# Mutating a nanobody against a phage endonuclease

A charged protein surface is hard to grip: every polar group that a binder covers gives up its water and needs a new partner. This site, on an endonuclease from Caudoviricetes, mixes acidic and basic side chains with aromatic rings and exposed backbone.

Target sequence: MFSDSKSEQLPTWPECKDKPTSLPNCNEMMHGKLLFKPEPVSYVVEHKYNPDFLLMAPEGKLLVEVKGYFQESSEAAKYIWVRKSLPEGEELVFVFERPQTEFHWLKKRKDGTRQTMAEWADKNEFRWFTLESFKEQYFVAKE

Starting nanobody: DVQLVESGGGLVQPGGSLRLSCAASESDISDFAIAWYRQGPGEQRELVAVILTKGRTIYADSVKGRFTISRDNAKNMVYLLMSNLRPEDTAVYYCNRQHSTPWGQGTQVTVSS

In silico complex, binder last:
């Protein structure tokens, strides 16, 4: 489509007759076209996560997060990204104080309930425990 | 809620193989992580393997490379294939959902020459 006649109005840069040792000064600026709305580029933002506890278990290193509830949907999404970032042999697990706590930001389902923390964890393949079941599995009973 | 029945135990020689089955009869297990545990005489119940809802597996270090957990959601079954069995694998084996469902009777595995 359209005429190269508009590209003739772009400024031209002086030629580099005595080529400098710095490449950006000459070659990248000469004879270029201005591109409107170029392809997007991706960038990365690094975040850090501190679990509540670490446990060295028979199945590997467990990062243990004790939760009463999630404040918002972005917190739930954070844990999914944390798991994706873990090296092999490490696992994020939850200890839920009240596993049947519903997510307040979700719409009710047909039966009048909302997804619970336990259901979210199961659907997203996180292991979760109550405090009692966590102690039963990883600690010796004490008299 | 979920009732799980263990089967497939028996007497086997060291180095042998055995496949345990975990059958669910009243509830669909496809939405739950299922785990195998074992308990030797006078010992506490210990985790052996876990299979998660989408097939991710977790193993205790003592059984890695020898045991394989699997699930067949169409048959409502979870299996534990045990290979290269050792005398220390002798125990009652239980399958359970990790969230306080009642323990079944288990299935005895005895590895002895």
């Amino acid at each position: 489509m359209f005429s190269d006649s508009k590209s003739e109005q772009l400024p031209t840069w002086p030629e580099c007759k005595d080529k400098p040792t710095s490449l950006p000064n000459c070659n990248e600026m000469m004879h270029g076209k201005l591109l409107f709305k170029p392809e997007p580029v991706s960038y990365v933002v690094e975040h850090k996560y501190n679990p509540d506890f670490l446990l060295m278990a028979p199945e590997g290193k467990l990062l243990v997060e004790v939760k009463g509830y999630f404040q918002e949907s972005s917190e739930a999404a954070k844990y999914i990204w944390v798991r994706k970032s873990l090296p092999e042999g490490e696992e994020l697990v939850f200890v839920f104080e009240r596993p049947q706590t519903e997510f307040h930001w979700l719409k009710k389902r047909k039966d009048g309930t909302r997804q619970t923390m336990a259901e979210w964890a199961d659907k997203n393949e996180f292991r979760w425990f109550t405090l009692e079941s966590f102690k039963e599995q990883y600690f010796v009973a004490k008299e | 809620d979920v009732q799980l029945v263990e089967s497939g135990g028996g007497l086997v020689q060291p180095g042998g193989s055995l496949r345990l089955s975990c059958a669910a009869s009243e509830s669909d297990i496809s939405d739950f992580a299922i785990a195998w545990y074992r308990q030797g005489p006078g010992e506490q119940r210990e985790l052996v393997a876990v299979i998660l809802t989408k097939g991710r597996t977790i193993y205790a270090d003592s059984v890695k490379g020898r045991f394989t957990i699997s699930r067949d959601n169409a048959k409502n079954m979870v299996y534990l294939l045990m290979s290269n069995l050792r005398p220390e694998d002798t125990a009652v084996y239980y399958c359970n959902r990790q969230h306080s469902t009642p323990w079944g009777q288990g299935t005895q595995v005895t590895v002895s020459s």

All structures and outcomes here are a computer model's predictions, not laboratory measurements. Numbering is sequential along each chain rather than by an antibody scheme. Every mutation is in the binder, and each variant is compared with the parent sequence, the best design up to that point.

## Q to L at position 98

Q: Is this CDR3 mutation predicted to harm or help the complex?

A: It harms it. Q98 lightly brushes target R127, W128, F129, S133 and Q137, whereas the leucine variant has no reliable placement. A purely nonpolar side chain may suit this partly polar patch poorly.

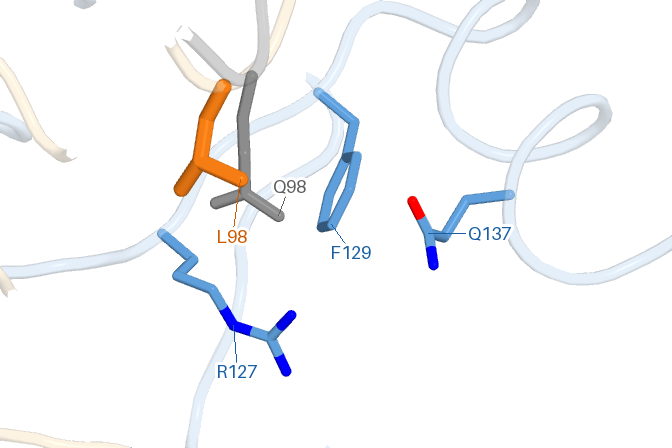
Q to L at position 98 beside target R127, F129 and Q137, with the old side chain gray, the new one orange and target residues blue. Dashes in these pictures mark polar contacts in a single prediction; the text counts only contacts that most of the models share.

## R to K at position 56, H to E at position 99

Q: Is this variant predicted to attach better?

A: No, less well. In CDR2, K56 keeps the backbone hydrogen bond to target E125 but still puts positive charge near target R83. In CDR3, E99 rests against target W128 without histidine's hydrogen bond to its backbone. That loss may matter, although binder W103 gains a bond to target E136.

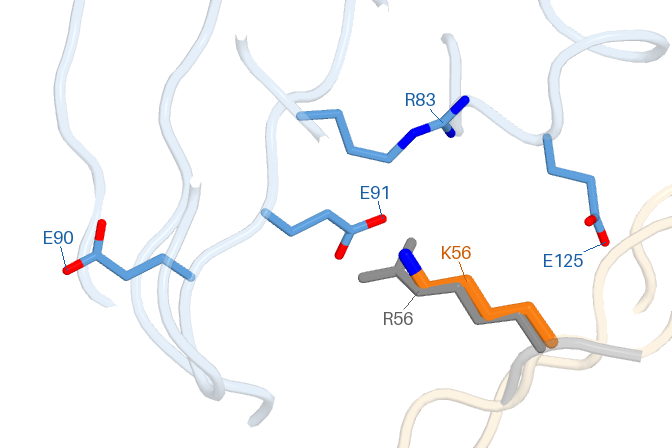
R to K at position 56, with target R83, E90, E91 and E125.

## R to Y at position 56

Q: Does this mutation weaken predicted binding?

A: Yes, greatly. Tyrosine removes the like-charge pairing with target R83, yet the model can no longer place the binder with confidence. A flexible, basic side chain may better suit the nearby target glutamates.

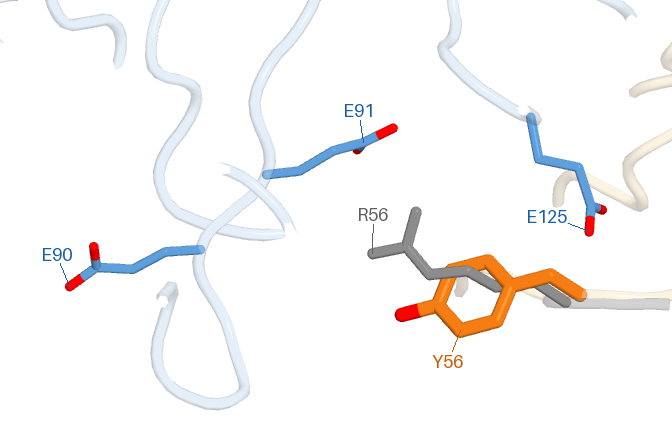
R to Y at position 56, with target E90, E91 and E125.

## T to F at position 53, K to R at position 54

Q: What do these CDR2 mutations do to the complex's predicted strength?

A: They weaken it sharply. In the parent, T53 hydrogen-bonds to the backbone of target D122, and K54 lies against target E125, bonding through its own backbone. Phenylalanine lacks threonine's hydroxyl, but with no dependable structure, neither mutation can be singled out.

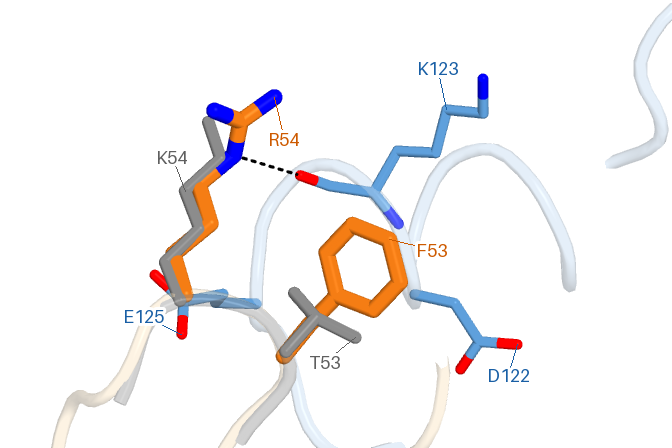
K to R at position 54 and T to F at position 53, with target D122, K123 and E125.

## D to F at position 31, I to F at position 58

Q: Is this pair predicted to be harmful or helpful?

A: Very harmful. D31, in CDR1, only grazes target D122, while I58, in CDR2, sits against target E59, E91 and R127. The variant finds no convincing fit, perhaps because a ring crowds those charges.

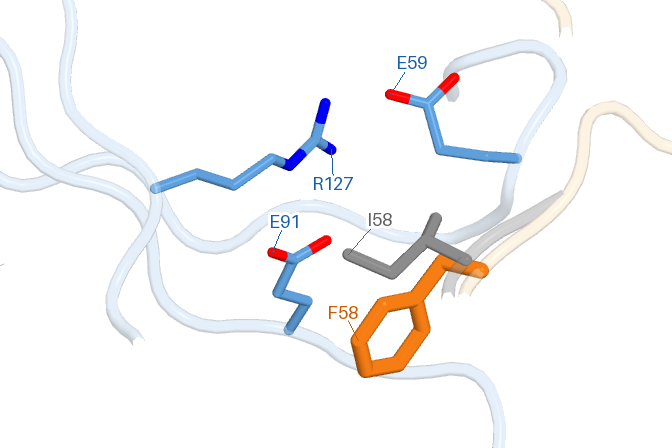
I to F at position 58, laid onto the parent's pose, with target E59, E91 and R127.

## K to N at position 54, I to W at position 58

Q: Does the model expect better attachment from this pair?

A: No, far poorer, and the placement is again uncertain. Asparagine removes a positive charge beside target E125, and tryptophan adds bulk where isoleucine fits among charged residues. Either could be responsible.

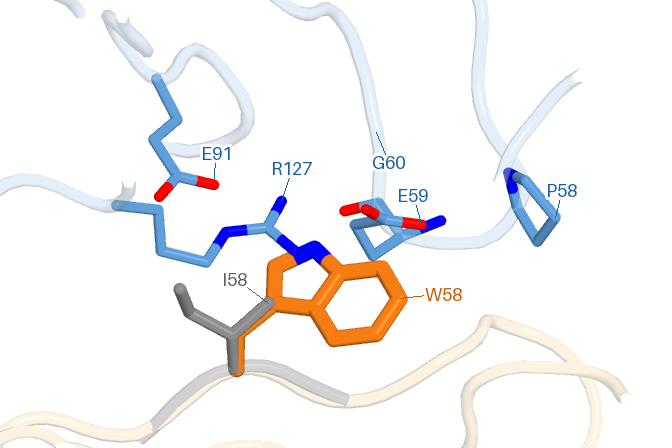
I to W at position 58, laid onto the parent's pose, with target P58, E59, G60, E91 and R127.

## F to R at position 32, Q to E at position 98

Q: Do these mutations weaken predicted binding?

A: No, they strengthen it. Position 32, in CDR1, stays at the fringe of target D122. E98 turns glutamine's faint contacts into a salt bridge with target R127, packing against R127 and F129, and hydrogen bonds to Q137 and, through its backbone, S133. Binder R45 also pairs with target E136, while binder V50 leaves R127. The new acid is the likelier cause, though it is not tested alone. Both mutations enter the parent sequence.

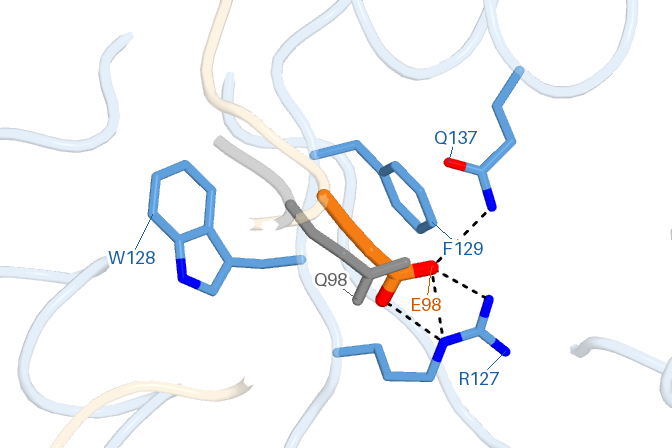
Q to E at position 98, with target R127, W128, F129 and Q137.

## I to L at position 58, R to V at position 97

Q: What happens to the complex's predicted strength?

A: It falls. L58 still meets target R127 but loses target E59. Position 97, in CDR3, has no lasting target contact either way. Binder E98 loses both hydrogen bonds and binder R45 its salt bridge, which may outweigh new contacts elsewhere.

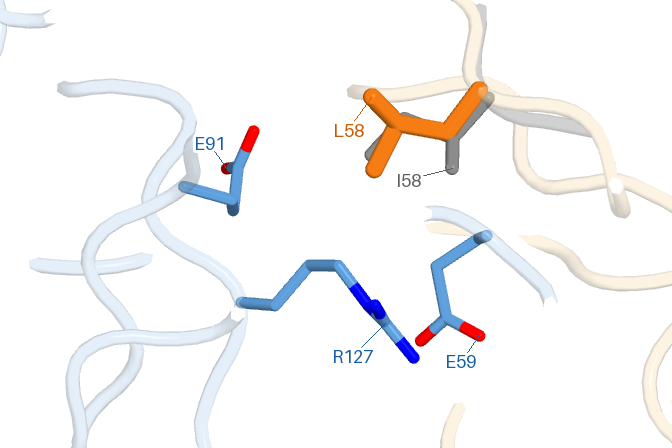
I to L at position 58, with target E59, E91 and R127.

## T to F at position 53

Q: Is this mutation by itself predicted to harm or help?

A: It harms. The ring lies against target D122 and K123 but cannot replace threonine's hydrogen bond to the D122 backbone. Binder R45 also loses its salt bridge. Extra packing seems a poor trade for these polar contacts.

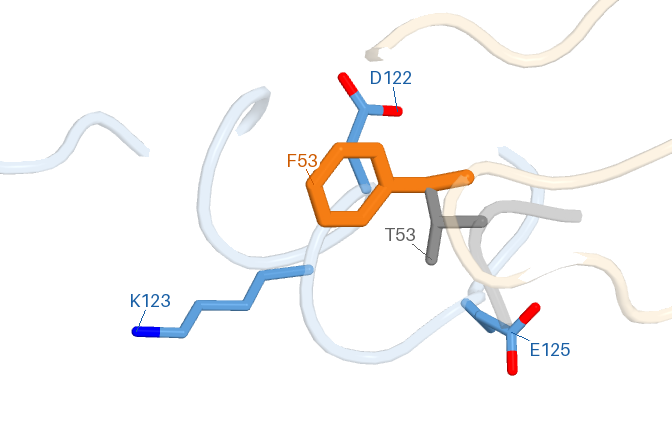
T to F at position 53, with target D122, K123 and E125.

## R to F at position 97, E to I at position 98

Q: Is attachment predicted to improve with this pair?

A: No, it worsens greatly. F97 stays clear of the target. I98 touches target R127 without glutamate's salt bridge or hydrogen bonds, and binder Y37 and R45 lose target Q137 and E136. Dismantling this polar network probably explains much of the drop.

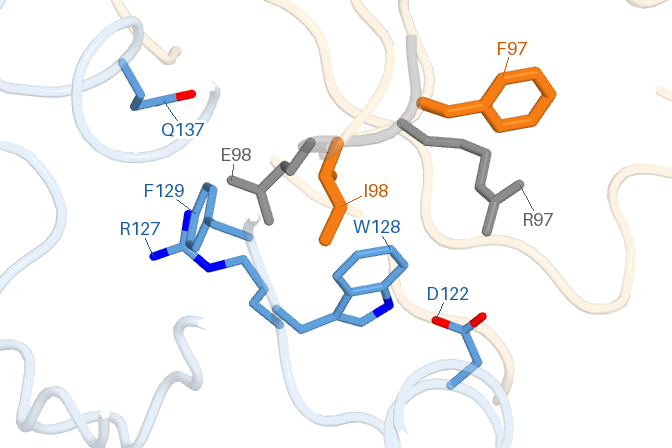
E to I at position 98 and R to F at position 97, with target D122, R127, W128, F129 and Q137.

## D to N at position 31

Q: Does this mutation weaken predicted binding?

A: No, binding looks unaffected. Both residues only skim target D122, so removing the charge apparently matters little. The parent sequence keeps D31.

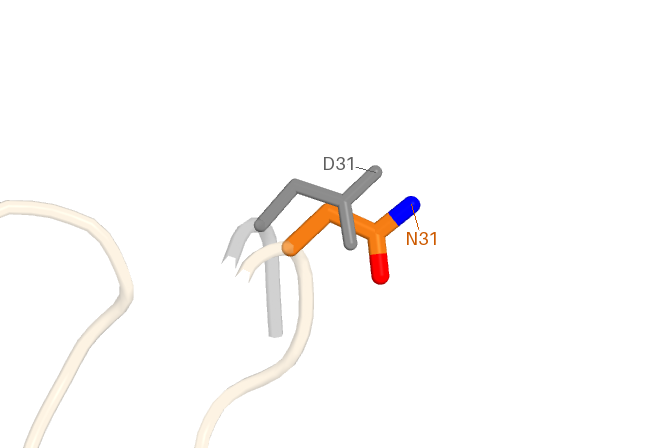
D to N at position 31, with no target residue close enough to be drawn.

## D to K at position 31, E to A at position 98

Q: What does this pair do to the modelled strength of the complex?

A: It weakens it greatly. K31 remains peripheral. A98, short and uncharged, gives up the salt bridge to target R127 and both hydrogen bonds, the likelier source of harm. Binder R56 also loses bonds to target E91 and E125.

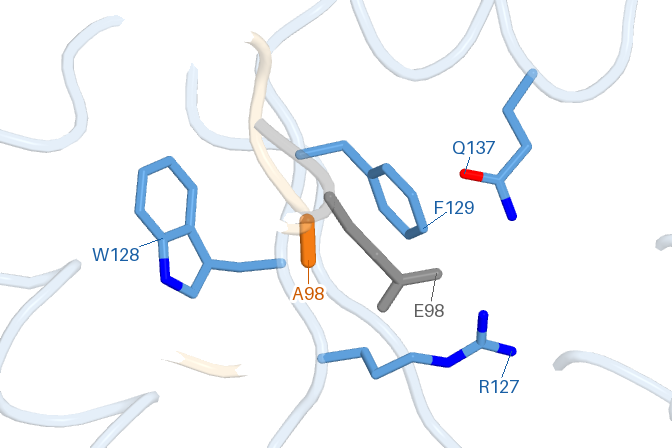
E to A at position 98, with target R127, W128, F129 and Q137.

## K to R at position 54, I to P at position 58

Q: Are these mutations predicted to be harmful or helpful?

A: Harmful. R54 preserves lysine's contacts with target E125. P58 gives up isoleucine's packing on target E59 and R127, only grazing E91 and R127. Proline, which also constrains the binder's backbone, is the stronger suspect.

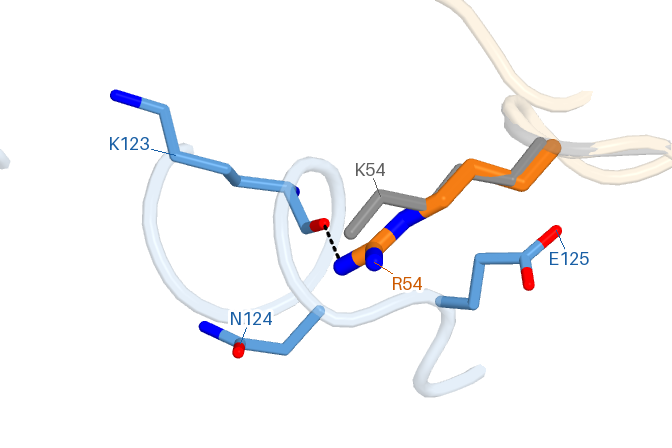
K to R at position 54, with target K123, N124 and E125.

## K to Y at position 54, H to M at position 99

Q: Does the model expect this variant to attach better?

A: No, much less well, with no trustworthy placement. The parent sets lysine against target E125 and histidine against target W128. Losing the positive charge or the ring could each hurt.

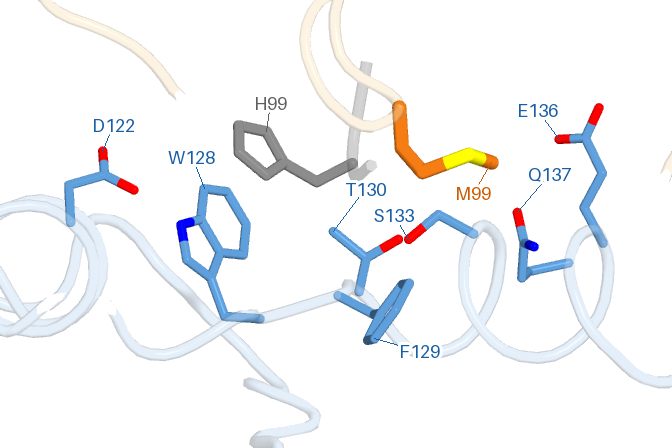
H to M at position 99, with target D122, W128, F129, T130, S133, E136 and Q137.

## L to I at position 52, I to G at position 58

Q: Do these CDR2 mutations weaken predicted binding?

A: Yes, severely, and the binder shifts. Position 52 moves from target E125 to R127, while G58 scarcely reaches target P58 and E59. Binder L47 and T53 lose target E59 and D122. Glycine may remove a support that holds the orientation.

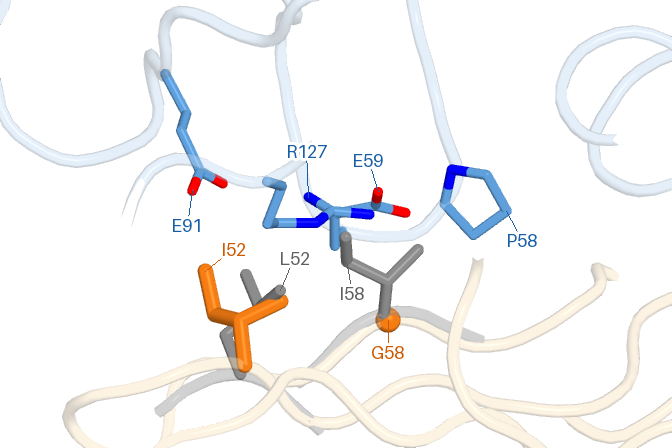
I to G at position 58 and L to I at position 52, the old binder laid onto the new pose, with target P58, E59, E91 and R127.

## R to S at position 97

Q: What does this mutation do to the complex's predicted strength?

A: It strengthens it. Neither residue holds a target contact, but binder H99 regains its hydrogen bond to the backbone of target W128. A small polar residue may let CDR3 settle better, an indirect effect. S97 joins the parent sequence.

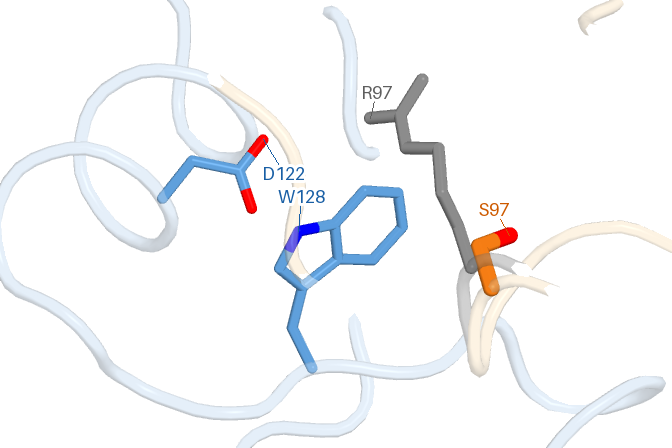
R to S at position 97, with target D122 and W128.

## D to I at position 31, I to N at position 58

Q: Is this pair predicted to harm or help?

A: It helps. I31 stays on the margin of target D122. N58 gives up packing on target R127 but keeps it on E59, and hydrogen-bonds to the E59 backbone and to target E91. Binder V50 returns to R127, and binder R56 trades its E91 salt bridge for packing on target R83 and E125. A compact amide plausibly suits these polar neighbors, though its effect is not isolated. Both mutations are carried forward.

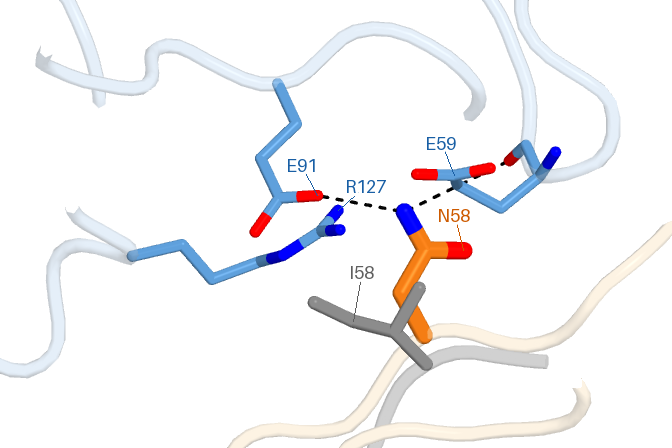
I to N at position 58, with target E59, E91 and R127.

## Y to S at position 59, E to Y at position 98

Q: Is this variant predicted to attach better?

A: No, far less well. Position 59, in CDR2, makes only glancing contact before and after. Y98 hydrogen-bonds to target R127 and lies against R127 and F129, but the salt bridge and the bonds to target S133 and Q137 disappear. A neutral ring seems unable to replace the carboxylate.

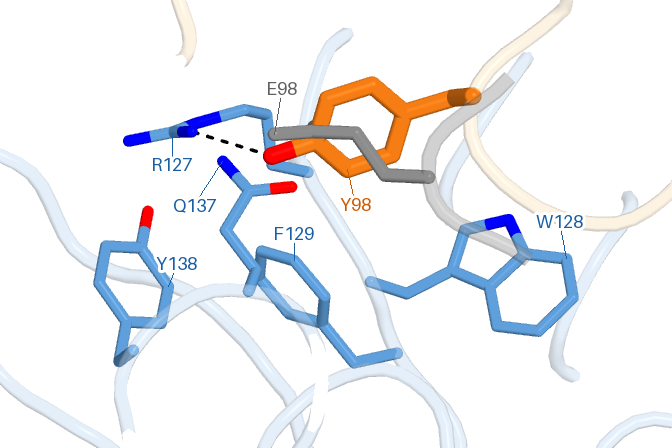
E to Y at position 98, with target R127, W128, F129, Q137 and Y138.

## What this target wants from a binder

The best design carries I31, R32, N58, S97 and E98. Its interface is modelled with confidence, and it is predicted to bind far better than the starting nanobody.

Final sequence: DVQLVESGGGLVQPGGSLRLSCAASESDISIRAIAWYRQGPGEQRELVAVILTKGRTNYADSVKGRFTISRDNAKNMVYLLMSNLRPEDTAVYYCNSEHSTPWGQGTQVTVSS

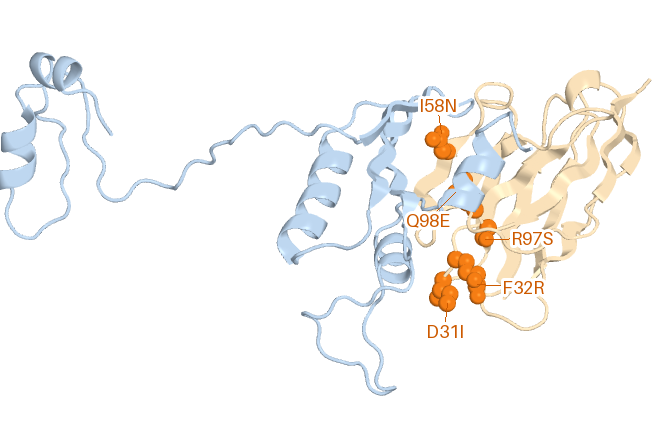
The whole final complex, target pale blue and binder pale orange, with side chains that differ from the start as orange spheres.

In CDR3, the predictions favor glutamate at 98, pairing with target R127 and bonding to Q137, with histidine at 99 against target W128 and serine at 97. In CDR2, they favor asparagine at 58 for target E59 and E91, threonine at 53 for the D122 backbone, and keeping K54 and R56, whose backbones bond to target E125. Framework Y37, L47 and D61 add contacts with target Q137, E59 and P58, while position 31 appears more forgiving.

The predictions disfavor nonpolar or aromatic residues at 98 and rings at 53 and 56. Variants with rings, leucine, proline or glycine at 58 also fare worse, though always alongside another mutation. Across this site, matched charges and hydrogen bonds are predicted to serve better than added hydrophobic bulk.